Editing a two-helix minibinder against FAD synthase

The target is FAD synthase from Rikenellaceae, possibly just one domain of it. All structures and binding effects here are computed, and none has been measured.

Target sequence: MQIHYGFDNLPHLRRTAVAVGSFDGVHRGHRLLIDRLNEIAHNDPSADGESVVVTFDPHPRFVLRGENRLLSTLPEKLELLAETGVDHTVVVRFTPEFSRIDSETFTQDYLKKRLKAETVLSGEGHHFGHNRSGSAAMLERDGIRTANLGRYENISSTSIRAAIEAGDMETAAYMLGGPYLVLTEPPHDPTKLLPPEGEYRVLLPDEGGAERLVRIDRSLFDRPDRPRRLRILGK

Starting design: MEYTDEEIEEMLSFMMRMQITLITLSFKSLGGDGGDPELEEEFEEALEEVLEEYREDLEALEELMEEREEEER

A model of the two together, with the target as the first chain:
């Protein structure tokens, strides 16, 4: 996956399928959308189609709350996006200046002209198009069953945050499509959401997926012996 | 990174307008002019979700504005 900051130094792209969204946590709903995006881009017999995710930094709602509980820092989100097989990620710096661009200029200039977008999908916190793009009935039954999530009514960043805040890391992992990722390498983002303080079973990808018991609290980022990458399983 | 209340409102308005535009483009891409009632219902639900999120954002902005006024007094 290639990472681009803004639209000024893009490689020569010919035809793209583009998804635009926050993609916080890169949860199961996002992964299904990106899988469809990859199918659209790579199904071309000419083999020159590419998939692109356009995402924002900081998270758009950060400006409201100052202490948004992020499911993914930018480095974490980029690592999770790389797992999806998307060809490119474009990181847009979200500023008031950028927000003065009207939506038609954004679509015609940035998406269609600069990115060569032929297909554009919305990746924001709703499930529109997921059902149509991947045999909707099958996806709803097998992957996203909102009625079967217990007290969590749908797969969304809000529901996942609630599960993590409750320490229900197994439900969070189900909604994310994998165990909750934490990168500990500086500089750390103090707005990264952690579960309640305690000891958790974690996977250590840098140690061949070894399972360890690790104490999770804000001091994790300052420990000299901290794992650089961990996936929180549960208690 | 302190933005004015007006700048924050502009940023929230942009996100809402962008989401609506993207959903509309997706609806067309999926054959929205074919009269499929399920696709039309998904489209309407998606638009309602965007508008509800925007209302929540404006309520949060009102709370932030009240906090800033209290700090200035």
């Amino acid at each position: 996956m290639q990472i681009h900051y803004g639209f000024d130094n893009l490689p020569h792209l010919r035809r793209t399928a583009v998804a635009v969204g926050s993609f916080d946590g890169v949860h199961r709903g996002h992964r299904l959308l990106i899988d469809r995006l990859n199918e659209i881009a790579h199904n071309d017999p000419s083999a020159d189609g590419e998939s692109v995710v356009v995402t924002f930094d900081p998270h758009p709602r950060f400006v409201l709350r100052g202490e948004n509980r992020l499911l993914s820092t930018l480095p974490e989100k980029l690592e999770l996006l790389a797992e999806t097989g998307v060809d490119h990620t474009v990181v847009v710096r979200f500023t008031p200046e950028f927000s003065r661009i009207d939506s038609e200029t954004f679509t015609q200039d940035y998406l269609k002209k600069r990115l060569k977008a032929e297909t554009v999908l919305s990746g924001e916190g709703h499930h529109f198009g997921h059902n149509r793009s991947g045999s909707a009935a099958m996806l709803e039954r097998d992957g996203i069953r909102t009625a079967n999530l217990g007290r969590y009514e749908n797969i969304s960043s809000t529901s996942i945050r609630a599960a993590i805040e409750a320490g229900d890391m197994e439900t969070a992992a189900y909604m994310l499509g994998g165990p909750y990722l934490v990168l500990t390498e500086p500089p750390h983002d103090p707005t990264k959401l952690l579960p309640p303080e305690g000891e958790y079973r974690v996977l250590l990808p840098d140690e061949g997926g070894a399972e360890r018991l690790v104490r999770i609290d804000r001091s994790l980022f300052d420990r000299p012996d901290r794992p650089r990458r961990l996936r929180i399983l549960g208690k | 990174m302190e933005y004015t209340d007006e700048e924050i409102e502009e940023m929230l308005s942009f996100m809402m307008r962008m989401q609506i535009t993207l959903i509309t483009l997706s609806f067309k891409s999926l054959g929205g002019d074919g009269g499929d009632p399920e696709l039309e219902e998904e489209f309407e639900e998606a638009l309602e979700e965007v508008l509800e999120e925007y209302r929540e954002d404006l309520e949060a902005l009102e709370e932030l504005m009240e906090e800033r006024e209290e700090e200035e007094r």

The 73-residue binder rests two helices on the target. In helix 1, M11, F14 and M15 gather around target F94, M18 meets target F106, and L22 and L25 reach target strand residues V20, V120 and S122. Both helices cover target F128, and helix 2 pairs E53 and D57 with target R61. Every edit is to the binder, and each trial is compared with the current lead, initially this design.

Trial 1. With E42Q, predicted binding stays where it was. This helix 2 side chain lies against target F128 as either acid or amide, so its charge seems to matter little. The edit is not kept.

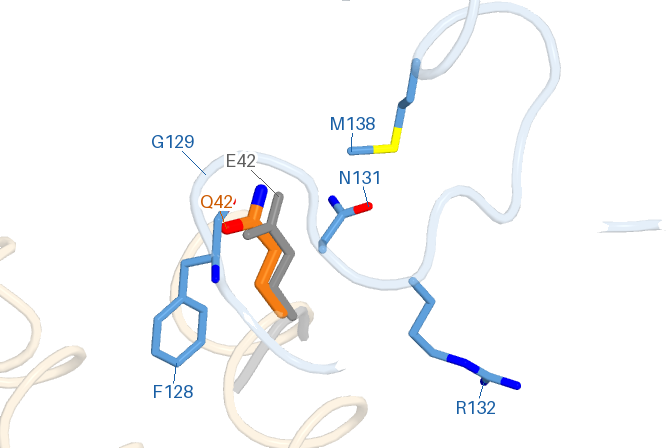
E42Q near target F128 and R132, with the old side chain gray, the new one orange and target residues blue. Dashes in these pictures mark polar contacts in a single prediction; a bond that most other predictions lack is treated as absent in the text.

Trial 2. For the S26T, F43K and A60V variant, predicted affinity declines. In helix 1, T26 hydrogen-bonds to the backbone of target S122 instead of V120. In helix 2, K43 gives up the phenylalanine's contact with target F128, and V60 loses target L64. Binder L39 and E42 also leave that F128, so uncovering its ring may be the cost, though no edit is isolated.

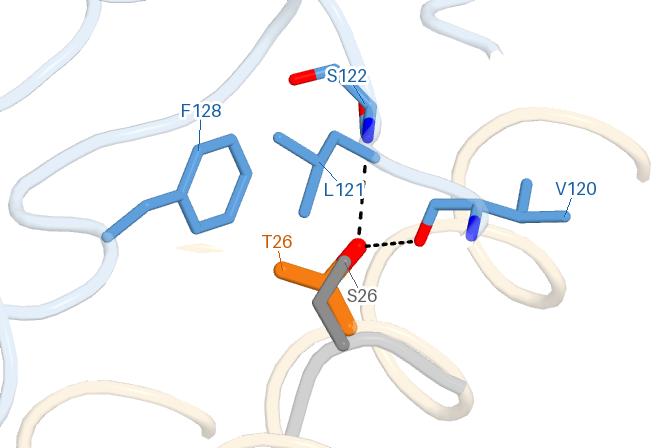
S26T beside target V120, L121, S122 and F128.

Trial 3. The binder is changed by F14L, and the model expects impaired binding. Leucine still touches target F94, F98 and S99, but binder Y3 and E7 slip off target P96. A smaller, nonaromatic side chain probably fills this helix 1 site less well.

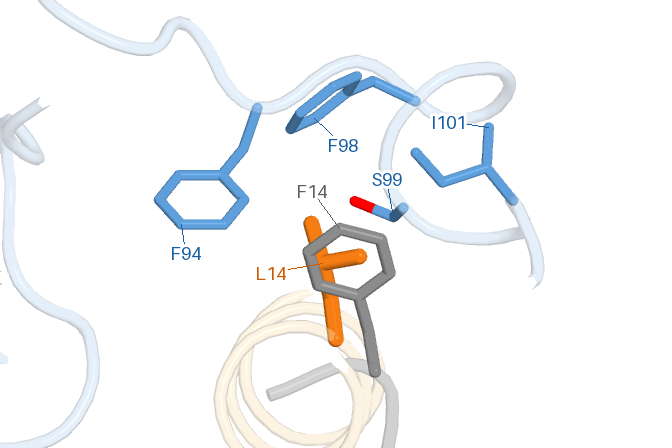
F14L among target F94, F98, S99 and I101.

Trial 4. The predicted verdict on R17H is steady binding. The helix 1 arginine only grazes target S99 and I101 through S103, and histidine merely brushes S103, so there is apparently little to lose. The current lead stands.

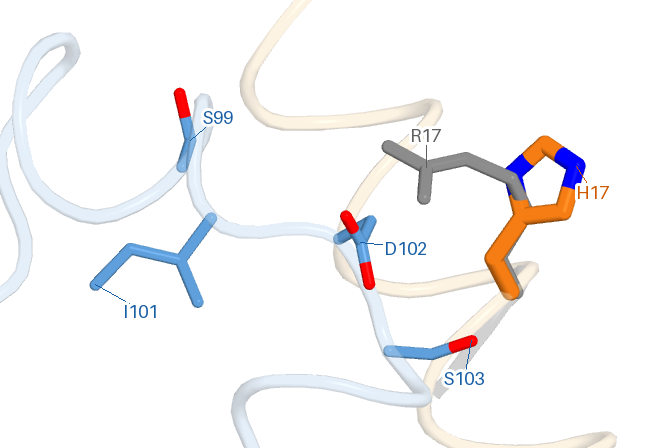
R17H near target S99, I101, D102 and S103.

Trial 5. E7L, L22S and L64P together give a binder predicted to be far poorer than the current lead. L7 retains target P96, but S22 no longer reaches target V20. Binder position 64, already marginal, loses contact, and proline there may disrupt helix 2. Either the lost hydrophobic packing or the proline could be responsible.

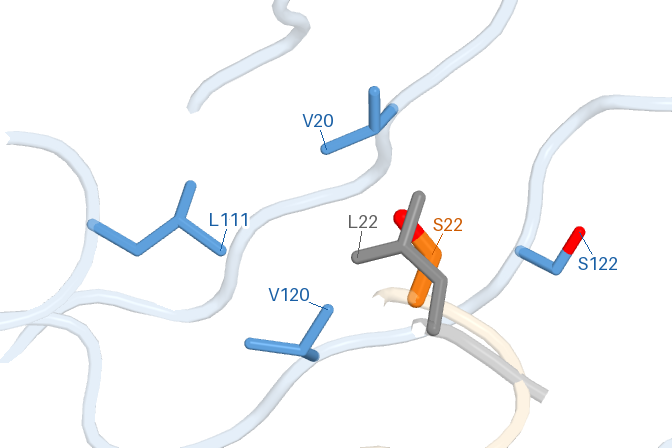
L22S with target V20, L111, V120 and S122.

Trial 6. When it comes to Q19E, modelled binding is about unchanged. This helix 1 residue stays against target E124, now placing two negative charges close together. The contacts don't explain why that is tolerated, and the edit is dropped.

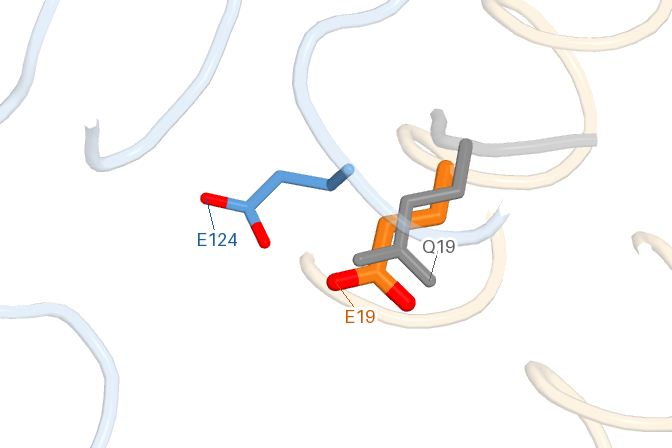
Q19E next to target E124.

Trial 7. For E42Q, E49G and A60V, all in helix 2, computed affinity holds steady. Q42 keeps target F128 and adds R132, V60 keeps target L64, and G49 replaces a glutamate that only skims target G125 to H127. These contacts change little, and the current lead stays.

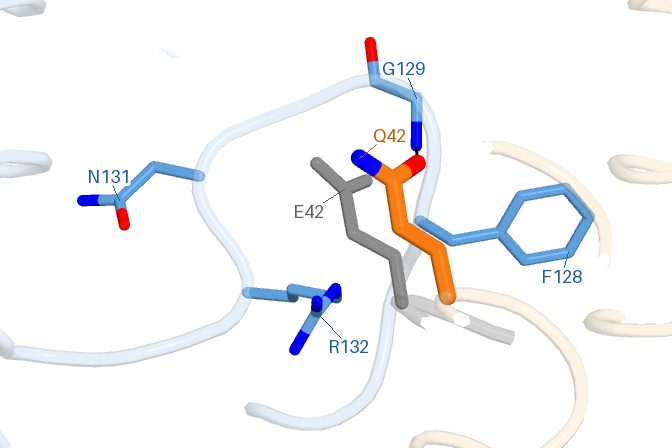
E42Q with target F128, G129, N131 and R132.

Trial 8. The binder takes M11F, A46Y and L61Q, and weaker binding is predicted. F11 gains target P60 but loses V63 and P96. In helix 2, Y46 hydrogen-bonds to target H130 and the H127 backbone, while Q61 settles against target L64. Perhaps a rigid ring fits position 11 worse than flexible methionine, but the edits can't be separated.

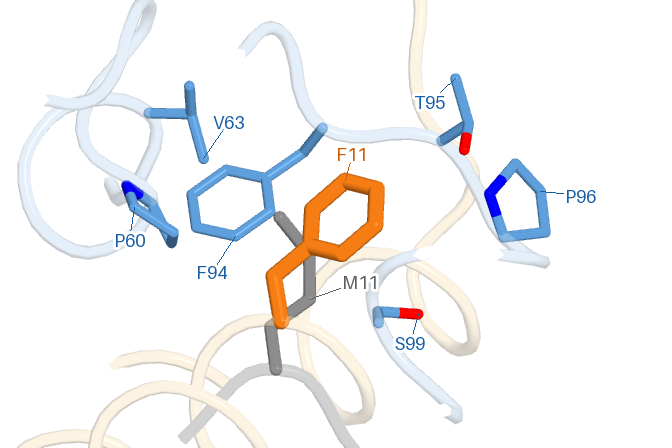
M11F among target P60, V63, F94, T95, P96 and S99.

Trial 9. For F14E, the computed verdict is worse binding. Glutamate keeps target S99 but loses F94 and F98. A carboxylate is a poor partner for those nonpolar rings, and this result, like the leucine one, suggests the site prefers a large hydrophobic surface.

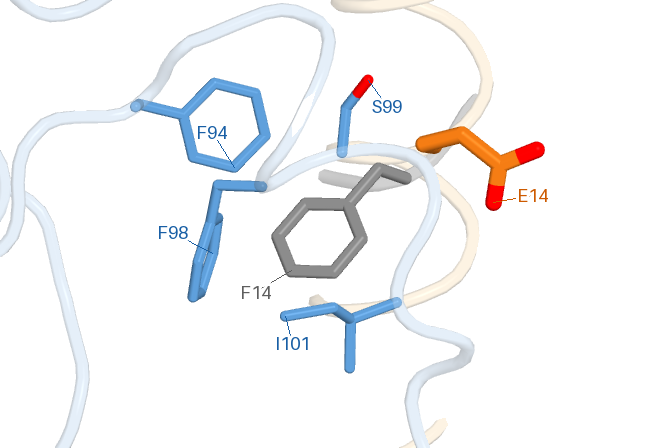
F14E facing target F94, F98, S99 and I101.

Trial 10. M15Y, E41R and E42Q yield a likely better binder, according to the model. Y15 keeps methionine's contacts with target P60 and F94, gives up F56, and adds a hydrogen bond to target E124. Position 41 has no lasting contact before or after, and Q42 now only skims target F128. Tyrosine, offering both a ring and a hydroxyl, is the plausible source of the gain, though it is never tried alone. All three edits enter the current lead.

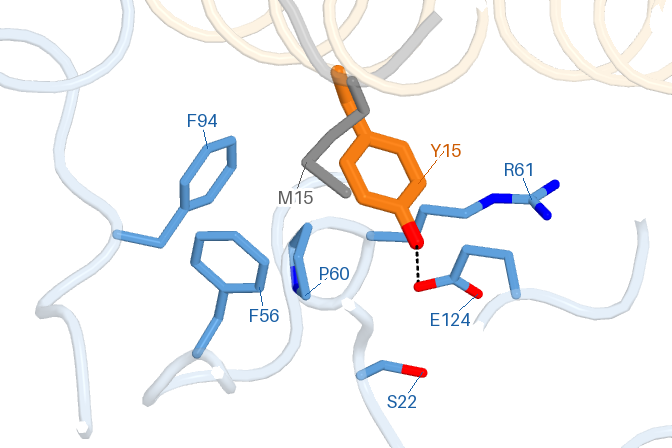
M15Y with target F56, P60, F94 and E124.

Trial 11. As for E10D, predicted binding stays level. The shorter acid loses the salt bridge from helix 1 to target R100 and just brushes S99. That bridge evidently adds little, perhaps because water competes for it. E10 stays.

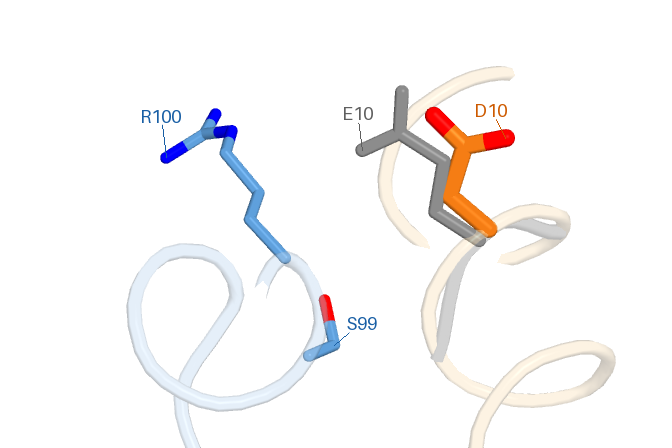
E10D near target S99 and R100.

Trial 12. For the M18L variant, predicted affinity improves. Leucine keeps target F56 and F106 and adds S103, while binder I8 and L61 gain contact with target L64 and binder A60 loses it. The branched, less flexible side chain may fit this aromatic site more snugly. M18L joins the current lead.

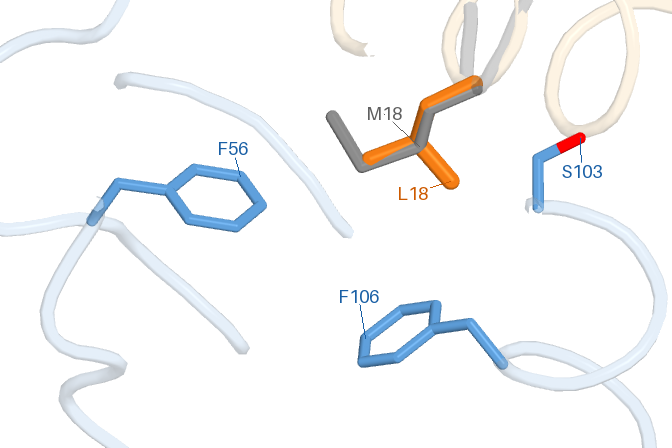
M18L against target F56, S103 and F106.

Trial 13. Helix 1 receives M11L, F14L and S29W, and the model expects severely impaired binding. In the current lead, M11 and F14 cover the patch around target F94, and S29 hydrogen-bonds to the backbone of target V120. The variant cannot be placed reliably, so its contacts are unknown. F14L is already unfavorable alone, and the other edits may compound it.

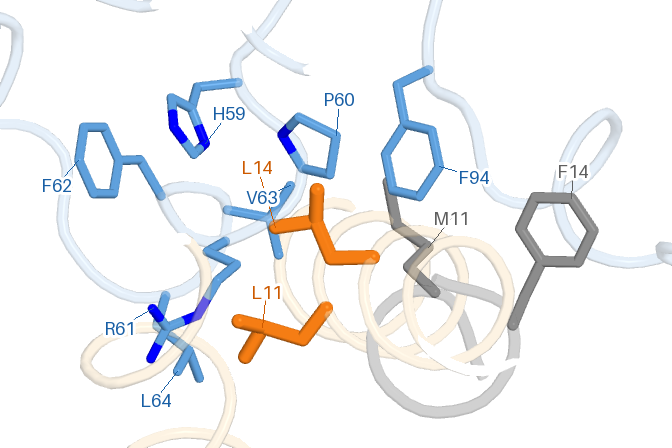
F14L and M11L near target P60, V63 and F94, with the variant laid onto the earlier design's pose.

Trial 14. The predicted verdict on E49A is worsened binding. In the current lead, E49 lies against target R132 and forms a salt bridge, whereas alanine only grazes target H126. The starting design lacks this bridge, which may be why the trial containing E49G shows no penalty.

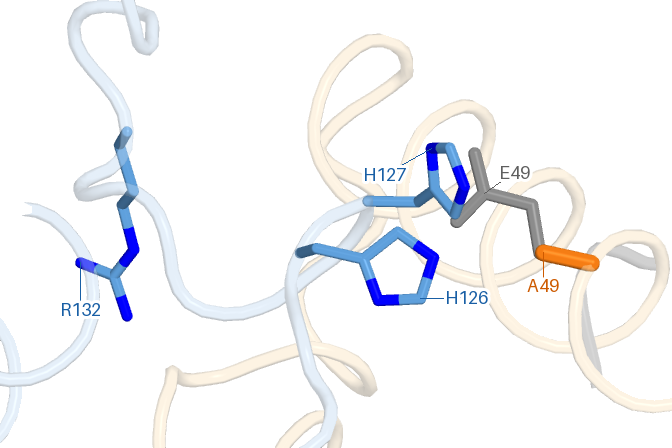
E49A near target H126, H127 and R132.

Trial 15. L25M is computed to be on par with the current lead. Both side chains reach from helix 1 to target T107 and V120, so this spot seems to accept either hydrophobic shape. Leucine stays.

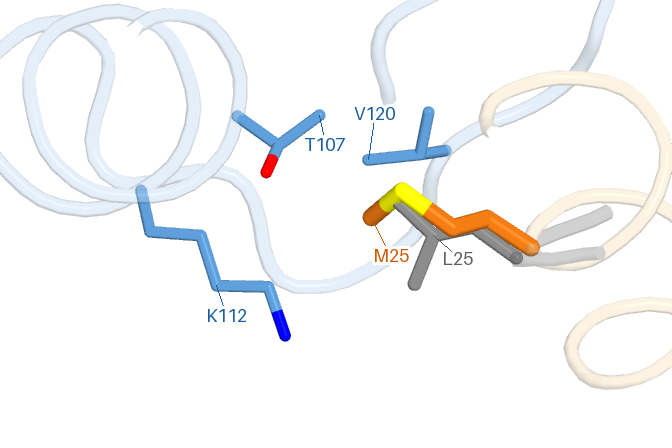
L25M beside target T107, K112 and V120.

Trial 16. With F14V, predicted binding gets much worse. Valine retains target F94, F98 and S99 but misses I101 and S103, which phenylalanine reaches in the current lead. The pose shifts, and binder Y3 and E7 leave target P96. Valine is short and forms helices reluctantly, and the result again points to a need for the large ring.

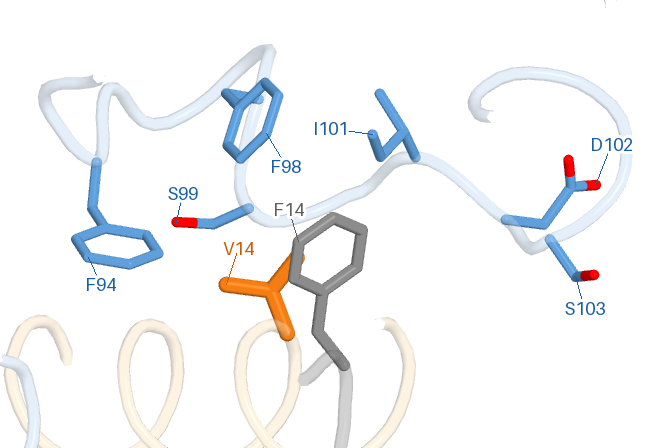
F14V with target F94, F98, S99, I101 and S103.

Trial 17. For I8L, F43E and L64N, modelled affinity declines sharply. L8 in helix 1 keeps target L64 and adds V63, while E43 and N64 lose their light contacts with target F128 and L64, respectively. Binder Y15 also loses target F94, and L18 loses target F56. Making two hydrophobic helix 2 residues polar may unsettle the helix pair, but the cause is not isolated.

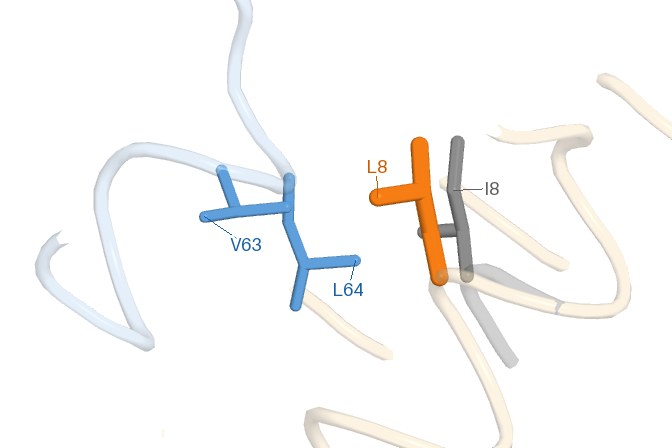
I8L next to target V63 and L64.

Trial 18. Helix 2 is changed by E53M, D57H and E63Q, and impaired binding is the prediction. M53 turns to target E124, H57 rests against target R61 and L64, and position 63 remains out of contact. Both residues that formed salt bridges to that R61 are replaced, a likely cause, though binder L18 also loses target F56.

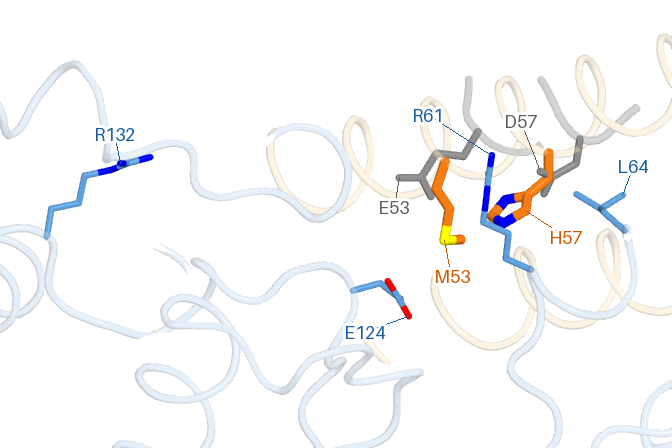
D57H and E53M with target R61, L64, E124 and R132.

The best design overall comes from trial 12 and carries M15Y, M18L, E41R and E42Q. It is predicted to bind better than the start, with a confidently modelled interface.

Final design: MEYTDEEIEEMLSFYMRLQITLITLSFKSLGGDGGDPELERQFEEALEEVLEEYREDLEALEELMEEREEEER

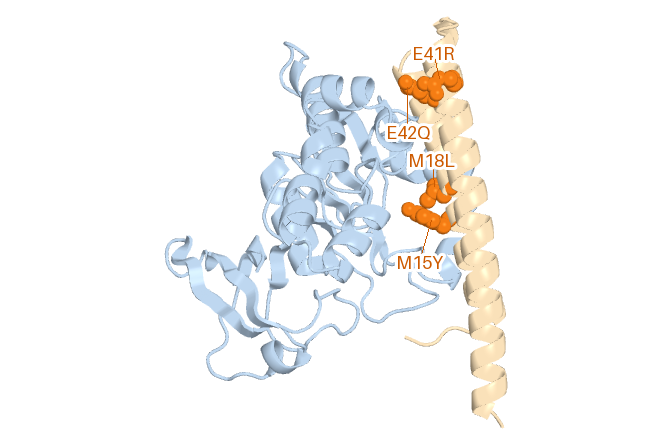
The whole final complex, with the target pale blue, the binder pale orange and side chains that differ from the start as orange spheres.

So what does this target want? The predictions favor a well-fitted hydrophobic face on helix 1. The clearest preference is phenylalanine at binder position 14, against target F94 and F98, where leucine, glutamate and valine all fall short. Leucine beats methionine at 18, between target F56 and F106. With evidence only from combined edits, the predictions also favor methionine at 11, leucine at 22, and a tyrosine at 15 that reaches target E124.

On helix 2, they favor acids facing the target's arginines: E49 for R132 and, less directly shown, E53 and D57 for R61. Binder positions 10, 17, 19, 25 and 42 tolerate the substitutions tried. The changes to avoid are shrinking binder F14, removing those helix 2 salt bridges and, more tentatively, putting charged or polar residues or proline in place of binder F43 and L64.